# Substitutions in a minibinder against a cupin protein

The target is a cupin type-2 domain-containing protein from Ewingella americana.

Target sequence: MINAQLINNNADWLDVLGPKIKVLTPTDSQDDDYSVLLATIGPGVAIPLHSHQDRETFYILAGVVQGFVDGEWQELNQGGVLDIKNGKDHAWRNVSDQEASILIVTTNKMKDFFLEIGKPPSDTFAPPAPEDMANLFTAAQRYGYQLASPEQNAAIGLVLPF

Starting binder sequence: MDEKTKEDILRLAKLDSDSLKMFFVFLDAWGEEISDEDYEELLKKMTPEEAENFKKAYERFEKFKEERKR

Predicted complex (target, then binder):
């Protein structure tokens, strides 16, 4: 459970094309060198293979999730930590039947990326709309984020969409 | 196909073939297909480089679907 002082108490959840995030630190600060986010990954949801120079540190708050790093899938549960730095390729998936919750510490740049591509959550259980994927791809290019090819994702067992 | 989807294809053709292939995967997931008429119409609006990305992405998408059936 996150302390109310750590939560931007009026922040909304954003759907970032599968997983959801909430920015816990101020969203309008331009000078902070890190941001704290709460994230959820629902059953069957994946984050495809990608890399970026922005460091991301993931602390598992609840549930079970798998992280791909250094060529292998690793399973993490409550208290588990994964620290992605120096442009390492990584991916996530929730193959369980329960939602996983994760605390993320990352850069303001990565926070701005999530705010740009994020949308209000929907109650539909459909894959991301093609338009939202087009926006993701163009934003990722502007931020210098490297998205793995469809073939690279398939090679690690991620058949998109989902 | 509606005009928004055509605009998205055109802008992704400027980007690279990987992004455009993934876009085709998501179109297919939503039950949308690119007709022969749309394919030719889109090509007419593209520079040679954009058309190369588009053709490569579409061929890779079709091959990916075929390989998944095995």
């Amino acid at each position: 459970m996150i302390n109310a002082q750590l939560i931007n108490n009026n922040a909304d959840w954003l759907d970032v094309l599968g997983p959801k995030i909430k920015v816990l630190t101020p969203t309008d600060s331009q000078d902070d060198d890190y941001s704290v986010l709460l994230a959820t990954i629902g059953p069957g949801v994946a984050i495809p293979l990608h890399s970026h120079q922005d460091r991301e540190t993931f602390y598992i708050l609840a549930g079970v999730v798998q992280g791909f790093v250094d060529g292998e899938w690793q399973e993490l549960n409550q208290g588990g930590v994964l620290d992605i730095k120096n442009g390492k390729d990584h991916a996530w998936r929730n193959v369980s039947d329960q939602e996983a919750s994760i605390l993320i510490v990352t850069t303001n740049k990565m926070k701005d990326f999530f705010l740009e591509i994020g949308k209000p959550p929907s109650d539909t259980f459909a894959p991301p709309a093609p338009e939202d994927m087009a926006n993701l791809f163009t934003a990722a290019q502007r931020y210098g984020y490297q998205l793995a090819s469809p073939e690279q994702n398939a090679a690690i067992g991620l058949v998109l969409p989902f | 196909m509606d005009e928004k989807t055509k605009e998205d294809i055109l802008r992704l053709a400027k980007l690279d073939s990987d992004s455009l292939k993934m876009f085709f995967v998501f179109l297919d997931a939503w039950g949308e297909e690119i007709s022969d008429e749309d394919y030719e119409e889109l090509l007419k609006k593209m520079t040679p480089e954009e058309a190369e990305n588009f053709k490569k992405a579409y061929e890779r998408f079709e091959k990916f679907k075929e390989e998944r059936k095995r």

None of these binders has been made or tested; all structures and binding effects are computed predictions.

## Step 1: F26Y

F26, on the binder's second helix, lies against target P128, P130, M133 and P161. The predicted status of F26Y is improved affinity over the starting design. Tyrosine keeps those contacts and also reaches target P127, so the gain may come from covering more of this proline-rich loop. The variant becomes the template, the best design so far, on which the next substitution is made.

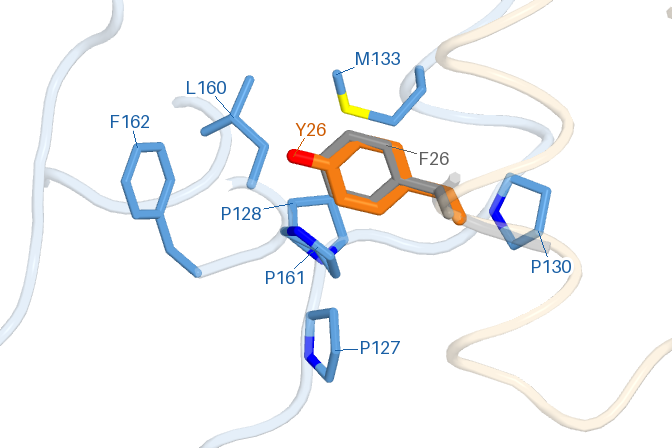
F26Y near target P127, P128, P130, M133 and P161, with the old side chain in gray, the new one in orange and target residues in blue. Throughout, dashed lines are the polar contacts of just the one model drawn; the discussion ignores those that don't recur across predictions.

## Step 2: W30Q

Binder W30, a turn further along, covers the target from A126 to P130 and hydrogen bonds to the backbone of P127 and P128. The sequence containing W30Q is predicted to bind far more loosely than the template and is set aside. No reliable bound structure emerges, so glutamine's contacts are unknown. Flat rings stack well on prolines, and this template probably depends on the broad indole for its hold on the loop.

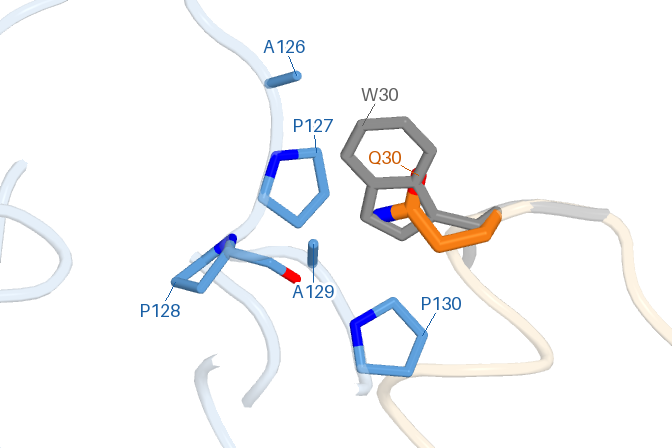
W30Q, overlaid on the template's pose, beside target A126 through P130.

## Step 3: D8L/K21H

On the binder's first helix, D8 touches target A134. On its second, K21 rests on target P150 and forms a salt bridge with E151. Introduced together, D8L/K21H gives an improved computed affinity, and both substitutions enter the template.

L8 contacts target P130, E131 and A134, while H21 stays on P150 and hydrogen bonds to E151. Binder M22, F23 and V25 gain contacts with target L147, F137 and P150, respectively, although binder R11 leaves T138 and binder D18 leaves S149. Better nonpolar packing may explain the gain, but neither substitution can be credited alone.

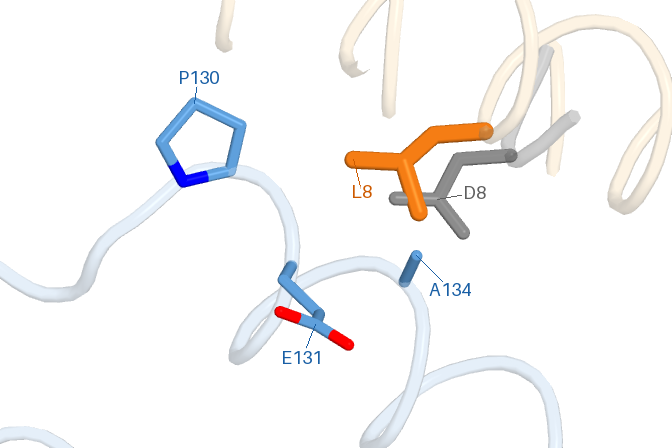
D8L with target P130, E131 and A134.

## Step 4: F64K

In the template, F64 on the fourth helix lies across target P150, E151 and A154. With F64K in place, predicted binding falls steeply, so F64 stays. Lysine touches only E151, without forming a salt bridge, and binder H21 loses its hydrogen bond to that glutamate. An opposite charge nearby is apparently a poor replacement for a ring covering proline and alanine.

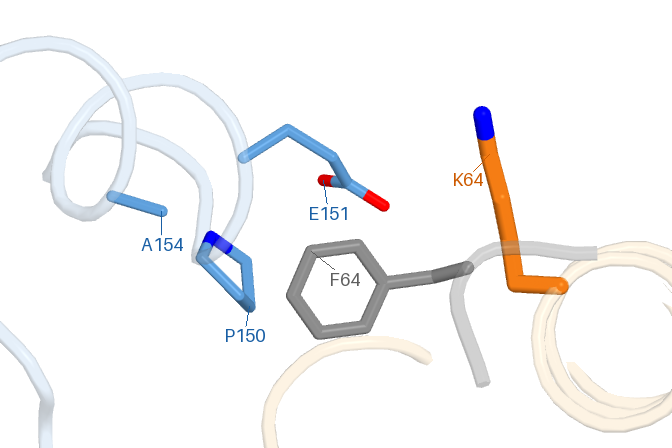
F64K with target P150, E151 and A154.

## Step 5: W30Q

Binder W30 now touches only target P127, in a template carrying D8L/K21H/F26Y. Here W30Q is predicted to make a tighter binder, and it is carried forward. Glutamine keeps the P127 contact and hydrogen bonds to the backbone of target P161. Binder F23 also gains target M133, while binder L27 loses target P130.

The same substitution is strongly disfavored in step 2. The likely difference is that tryptophan has since lost most of its contacts, so exchanging it for a new hydrogen bond costs little. A substitution's effect depends on the design around it.

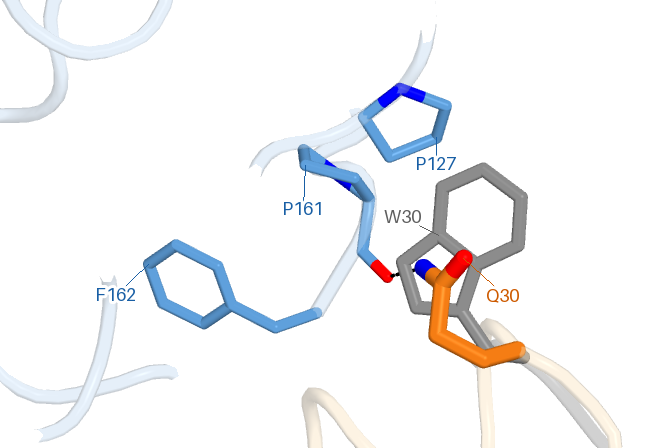
W30Q with target P127, P161 and F162.

## Step 6: Y26F/A29G

Binder Y26 now hydrogen bonds to the backbone of target P128 and contacts P128, P130, M133 and F162. Binder A29 only grazes target P161 and F162. The predicted status of Y26F/A29G is roughly retained affinity, and the template is unchanged.

F26 contacts target A129, P130, M133, P161 and F162, while G29 has no lasting contact. The hydrogen bonds from binder positions 26 and 30 disappear, and binder R11 gains one to the backbone of target A134. These shifts may offset one another, which suggests the tyrosine hydroxyl is dispensable in this combination.

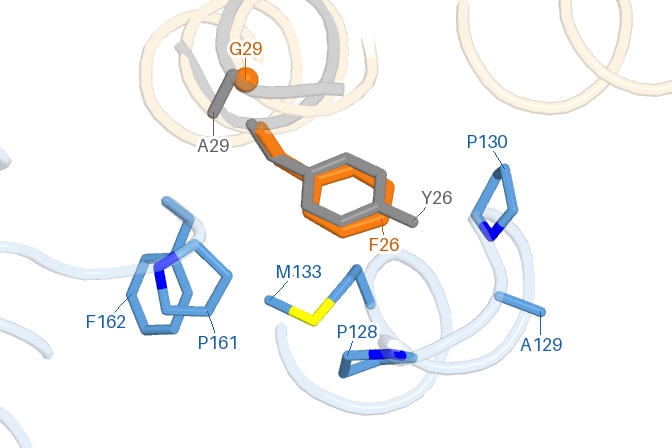
Y26F/A29G with target P128, P130, M133, P161 and F162.

## Step 7: F23L

F23, on the binder's second helix, sits against target P130, M133 and F137. The sequence containing F23L is expected to bind more loosely and is dropped. Leucine only brushes P130 and F137. Binder L27 regains target P130, but binder L12 and L15 both lose target F137. Leucine is nonpolar but seems too small to fill this space and support the neighboring contacts.

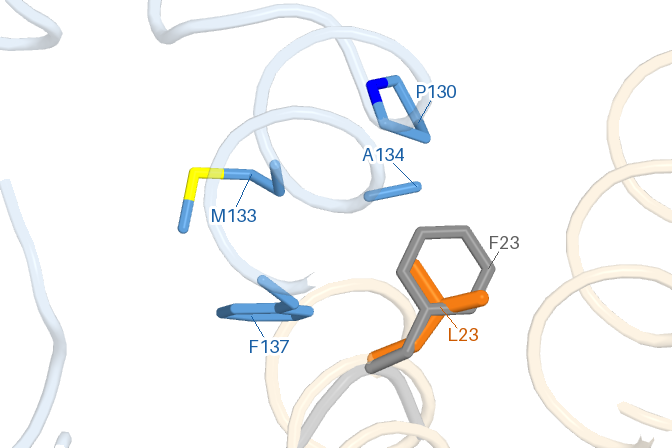
F23L with target P130, M133, A134 and F137.

## Step 8: F23W

A larger ring now replaces binder F23 against target P130, M133 and F137. Introduced into the template, F23W gives a severely compromised predicted affinity and is not kept. Tryptophan touches the same residues and binder Y26 gains target P161, but binder Q30 loses both its contact with target P127 and its hydrogen bond to P161. The extra bulk may shift the helix, though the contacts do not fully explain so large a loss.

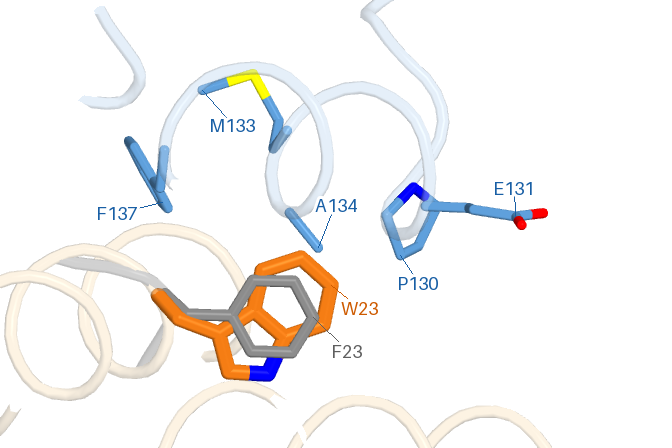
F23W with target P130, E131, M133, A134 and F137.

## Step 9: L12G

L12, on the binder's first helix, meets A134 and F137 on a target helix. With L12G in place, modelled binding falls sharply, and the template keeps leucine. Glycine makes no stable target contact, and binder Q30 loses its hydrogen bond to target P161. Removing the side chain probably leaves a gap in the nonpolar interface, and glycine's flexibility may also weaken the binder's helix.

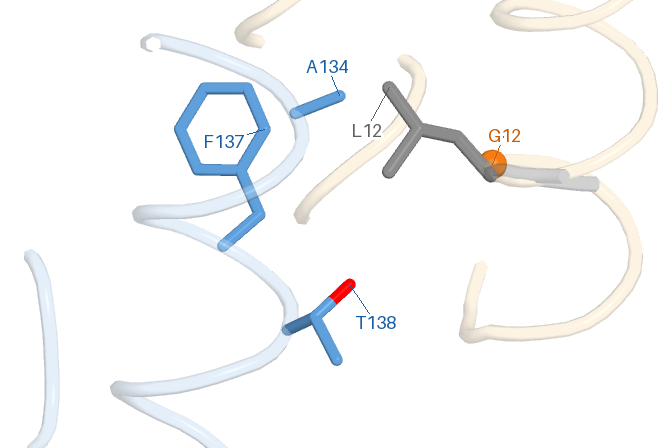
L12G with target A134, F137 and T138.

## Step 10: L12K

Lysine next replaces binder L12 opposite target A134 and F137. L12K is predicted to make a far looser binder than the template and is discarded. The complex cannot be modelled with confidence, so there are no new contacts to inspect. Burying a charge against alanine and phenylalanine would be costly, and together with step 9 this suggests that the position needs nonpolar bulk.

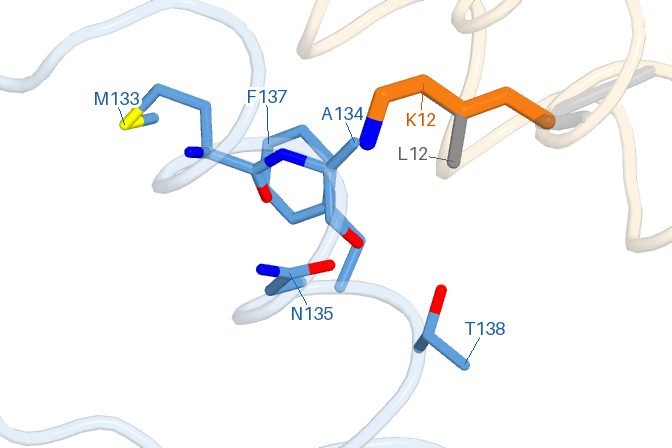
L12K, overlaid on the template's pose, near target M133, A134, F137 and T138.

## Step 11: R60K

R60, on the binder's fourth helix, forms a salt bridge with target E151. The computed status of R60K is essentially retained affinity, and the template keeps arginine. Lysine preserves the positive charge but hardly reaches E151. The salt bridge may therefore contribute little, as is common for ion pairs that compete with water.

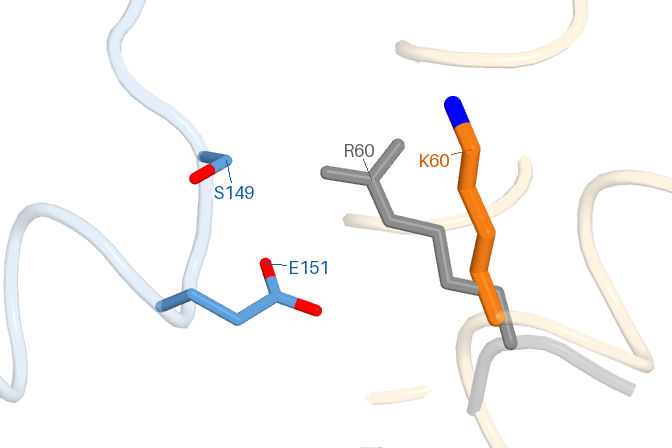
R60K with target S149 and E151.

## Step 12: Y26M/A29M

Binder Y26 bonds to the backbone of target P128 and lies against P128, P130, M133 and F162, while binder A29 skims target P161 and F162. The sequence containing Y26M/A29M is predicted to bind more loosely, so the template stands.

M26 keeps target P130, M133 and F162 but loses P128, and M29 contacts target V159 and F162. Binder Q30 trades target P127 and P161 for a hydrogen bond to the P128 backbone, and binder F23 loses target M133. A flexible chain may fit these prolines less well than a ring, but the added bulk at position 29 could also be responsible.

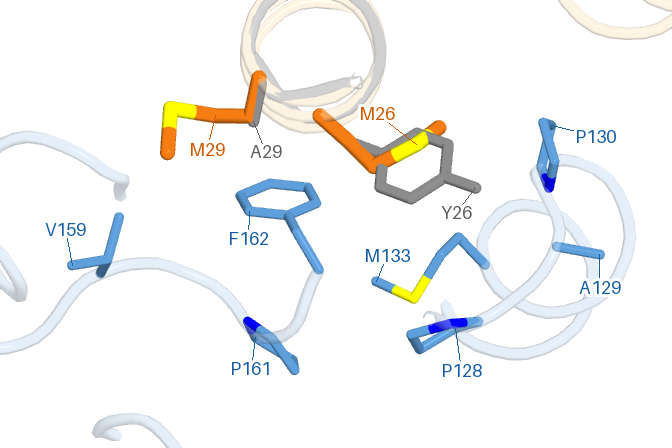
Y26M/A29M with target P128, P130, M133, V159 and F162.

## Step 13: F23H

Histidine puts a smaller, polar ring where binder F23 meets target P130, M133 and F137. Introduced into the template, F23H gives a greatly compromised computed affinity and is dropped. H23 keeps P130 and F137 but loses M133. Binder L27 gains target P130, while binder L15 leaves target F137 and binder Q30 loses its hydrogen bond. Aromaticity alone appears insufficient; size and nonpolar character probably matter too.

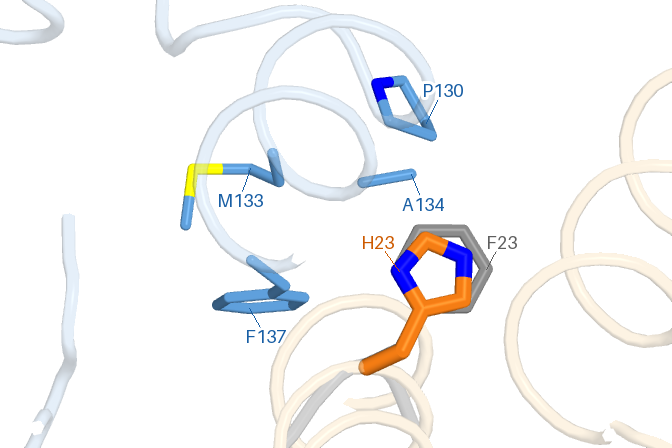
F23H with target P130, M133, A134 and F137.

## Step 14: F23Q/A29H

This pair replaces binder F23, on target P130, M133 and F137, and binder A29, at the edge of target P161 and F162. With F23Q/A29H in place, predicted binding falls, and neither substitution is adopted.

Q23 hydrogen bonds to the backbone of target P130 and A134 and touches A134 and F137, while H29 finds no steady partner. Binder L27 gains target P130, but binder L15 loses target F137 and binder Q30 loses target P127 and P161. The new bonds seem not to repay the lost packing, although the two substitutions' effects cannot be separated.

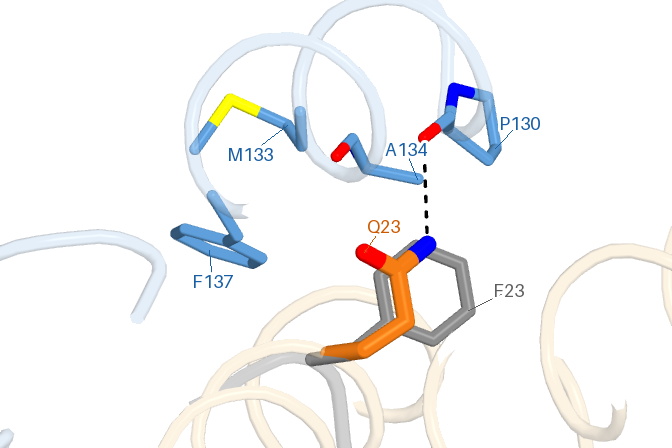
F23Q with target P130, M133, A134 and F137.

## Step 15: L8F/L15F

On the binder's first helix, L8 touches target P130 and E131, and L15 touches target F137, T138 and Q141. The predicted status of L8F/L15F is greatly diminished affinity, so both leucines stay. F8 adds target A134, but F15 loses target F137, and binder K4 loses its salt bridge to target E131. One or both rings may be too bulky for the helices to sit closely together.

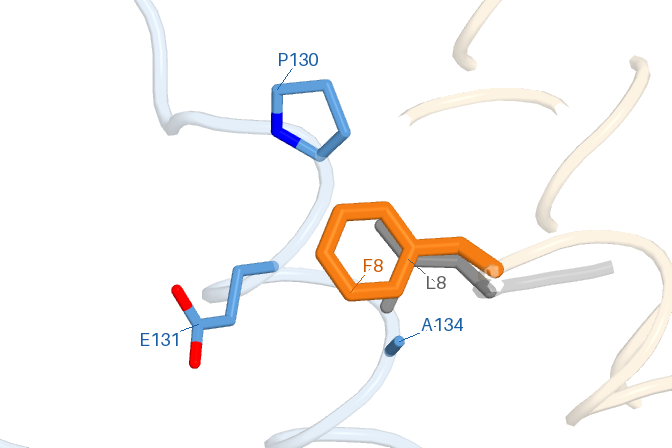
L8F with target P130, E131 and A134.

## Step 16: Y26F/Q30W

This pair restores two starting residues. Binder Y26 contacts target P128, P130, M133 and F162, and binder Q30 contacts target P127; they hydrogen bond to the target backbone at P128 and P161, respectively. Y26F/Q30W is expected to make a looser binder than the template and is not kept.

F26 touches target A129, P130, M133 and F162, W30 lies along target P128 to P130, and binder L27 regains P130. Both backbone hydrogen bonds are gone, but they also vanish in step 6 at no clear cost. Together with step 5, this hints that tryptophan at position 30 fits this template less well.

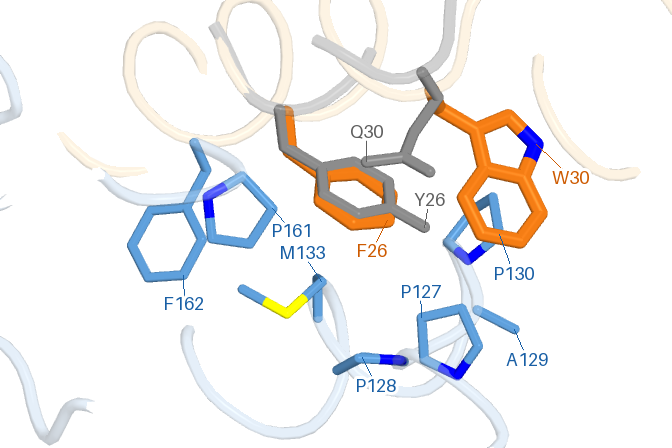
Y26F/Q30W with target P127 through P130, M133, P161 and F162.

## The resulting design: D8L/K21H/F26Y/W30Q

The best design is the template from step 5, with a confidently modelled interface and far better predicted binding than the start.

Final binder sequence: MDEKTKELILRLAKLDSDSLHMFFVYLDAQGEEISDEDYEELLKKMTPEEAENFKKAYERFEKFKEERKR

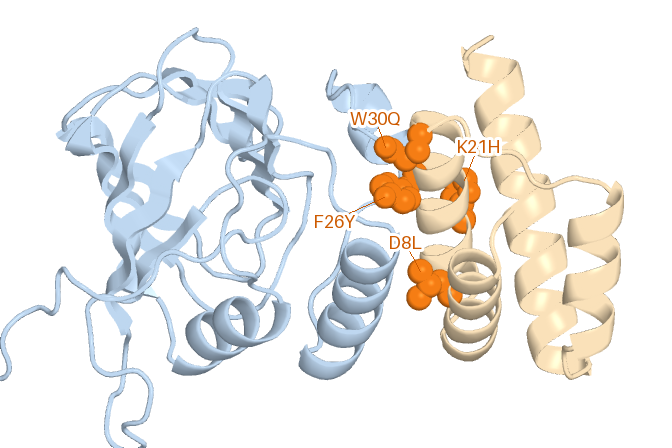
The final complex, with the target in pale blue, the binder in pale orange and the D8L/K21H/F26Y/W30Q side chains as orange spheres.

## What this target wants from a binder

The predictions favor closely fitted nonpolar side chains over target P130, M133, A134 and F137. Binder position 23 does best with phenylalanine, ahead of smaller, larger or more polar residues, and position 12 with leucine, ahead of glycine or lysine. Leucines at binder positions 8 and 15 are preferred to a pair of phenylalanines.

Around target P150, E151 and A154, the predictions favor keeping binder F64 and avoiding lysine there. Binder H21 is favored together with L8, while position 60 accepts arginine or lysine.

At the target loops around P128 and P161, they favor an aromatic ring at binder position 26 and glutamine at 30. That glutamine helps only in the template where tryptophan has already lost most of its contacts, so avoid removing the indole while it still covers the loop.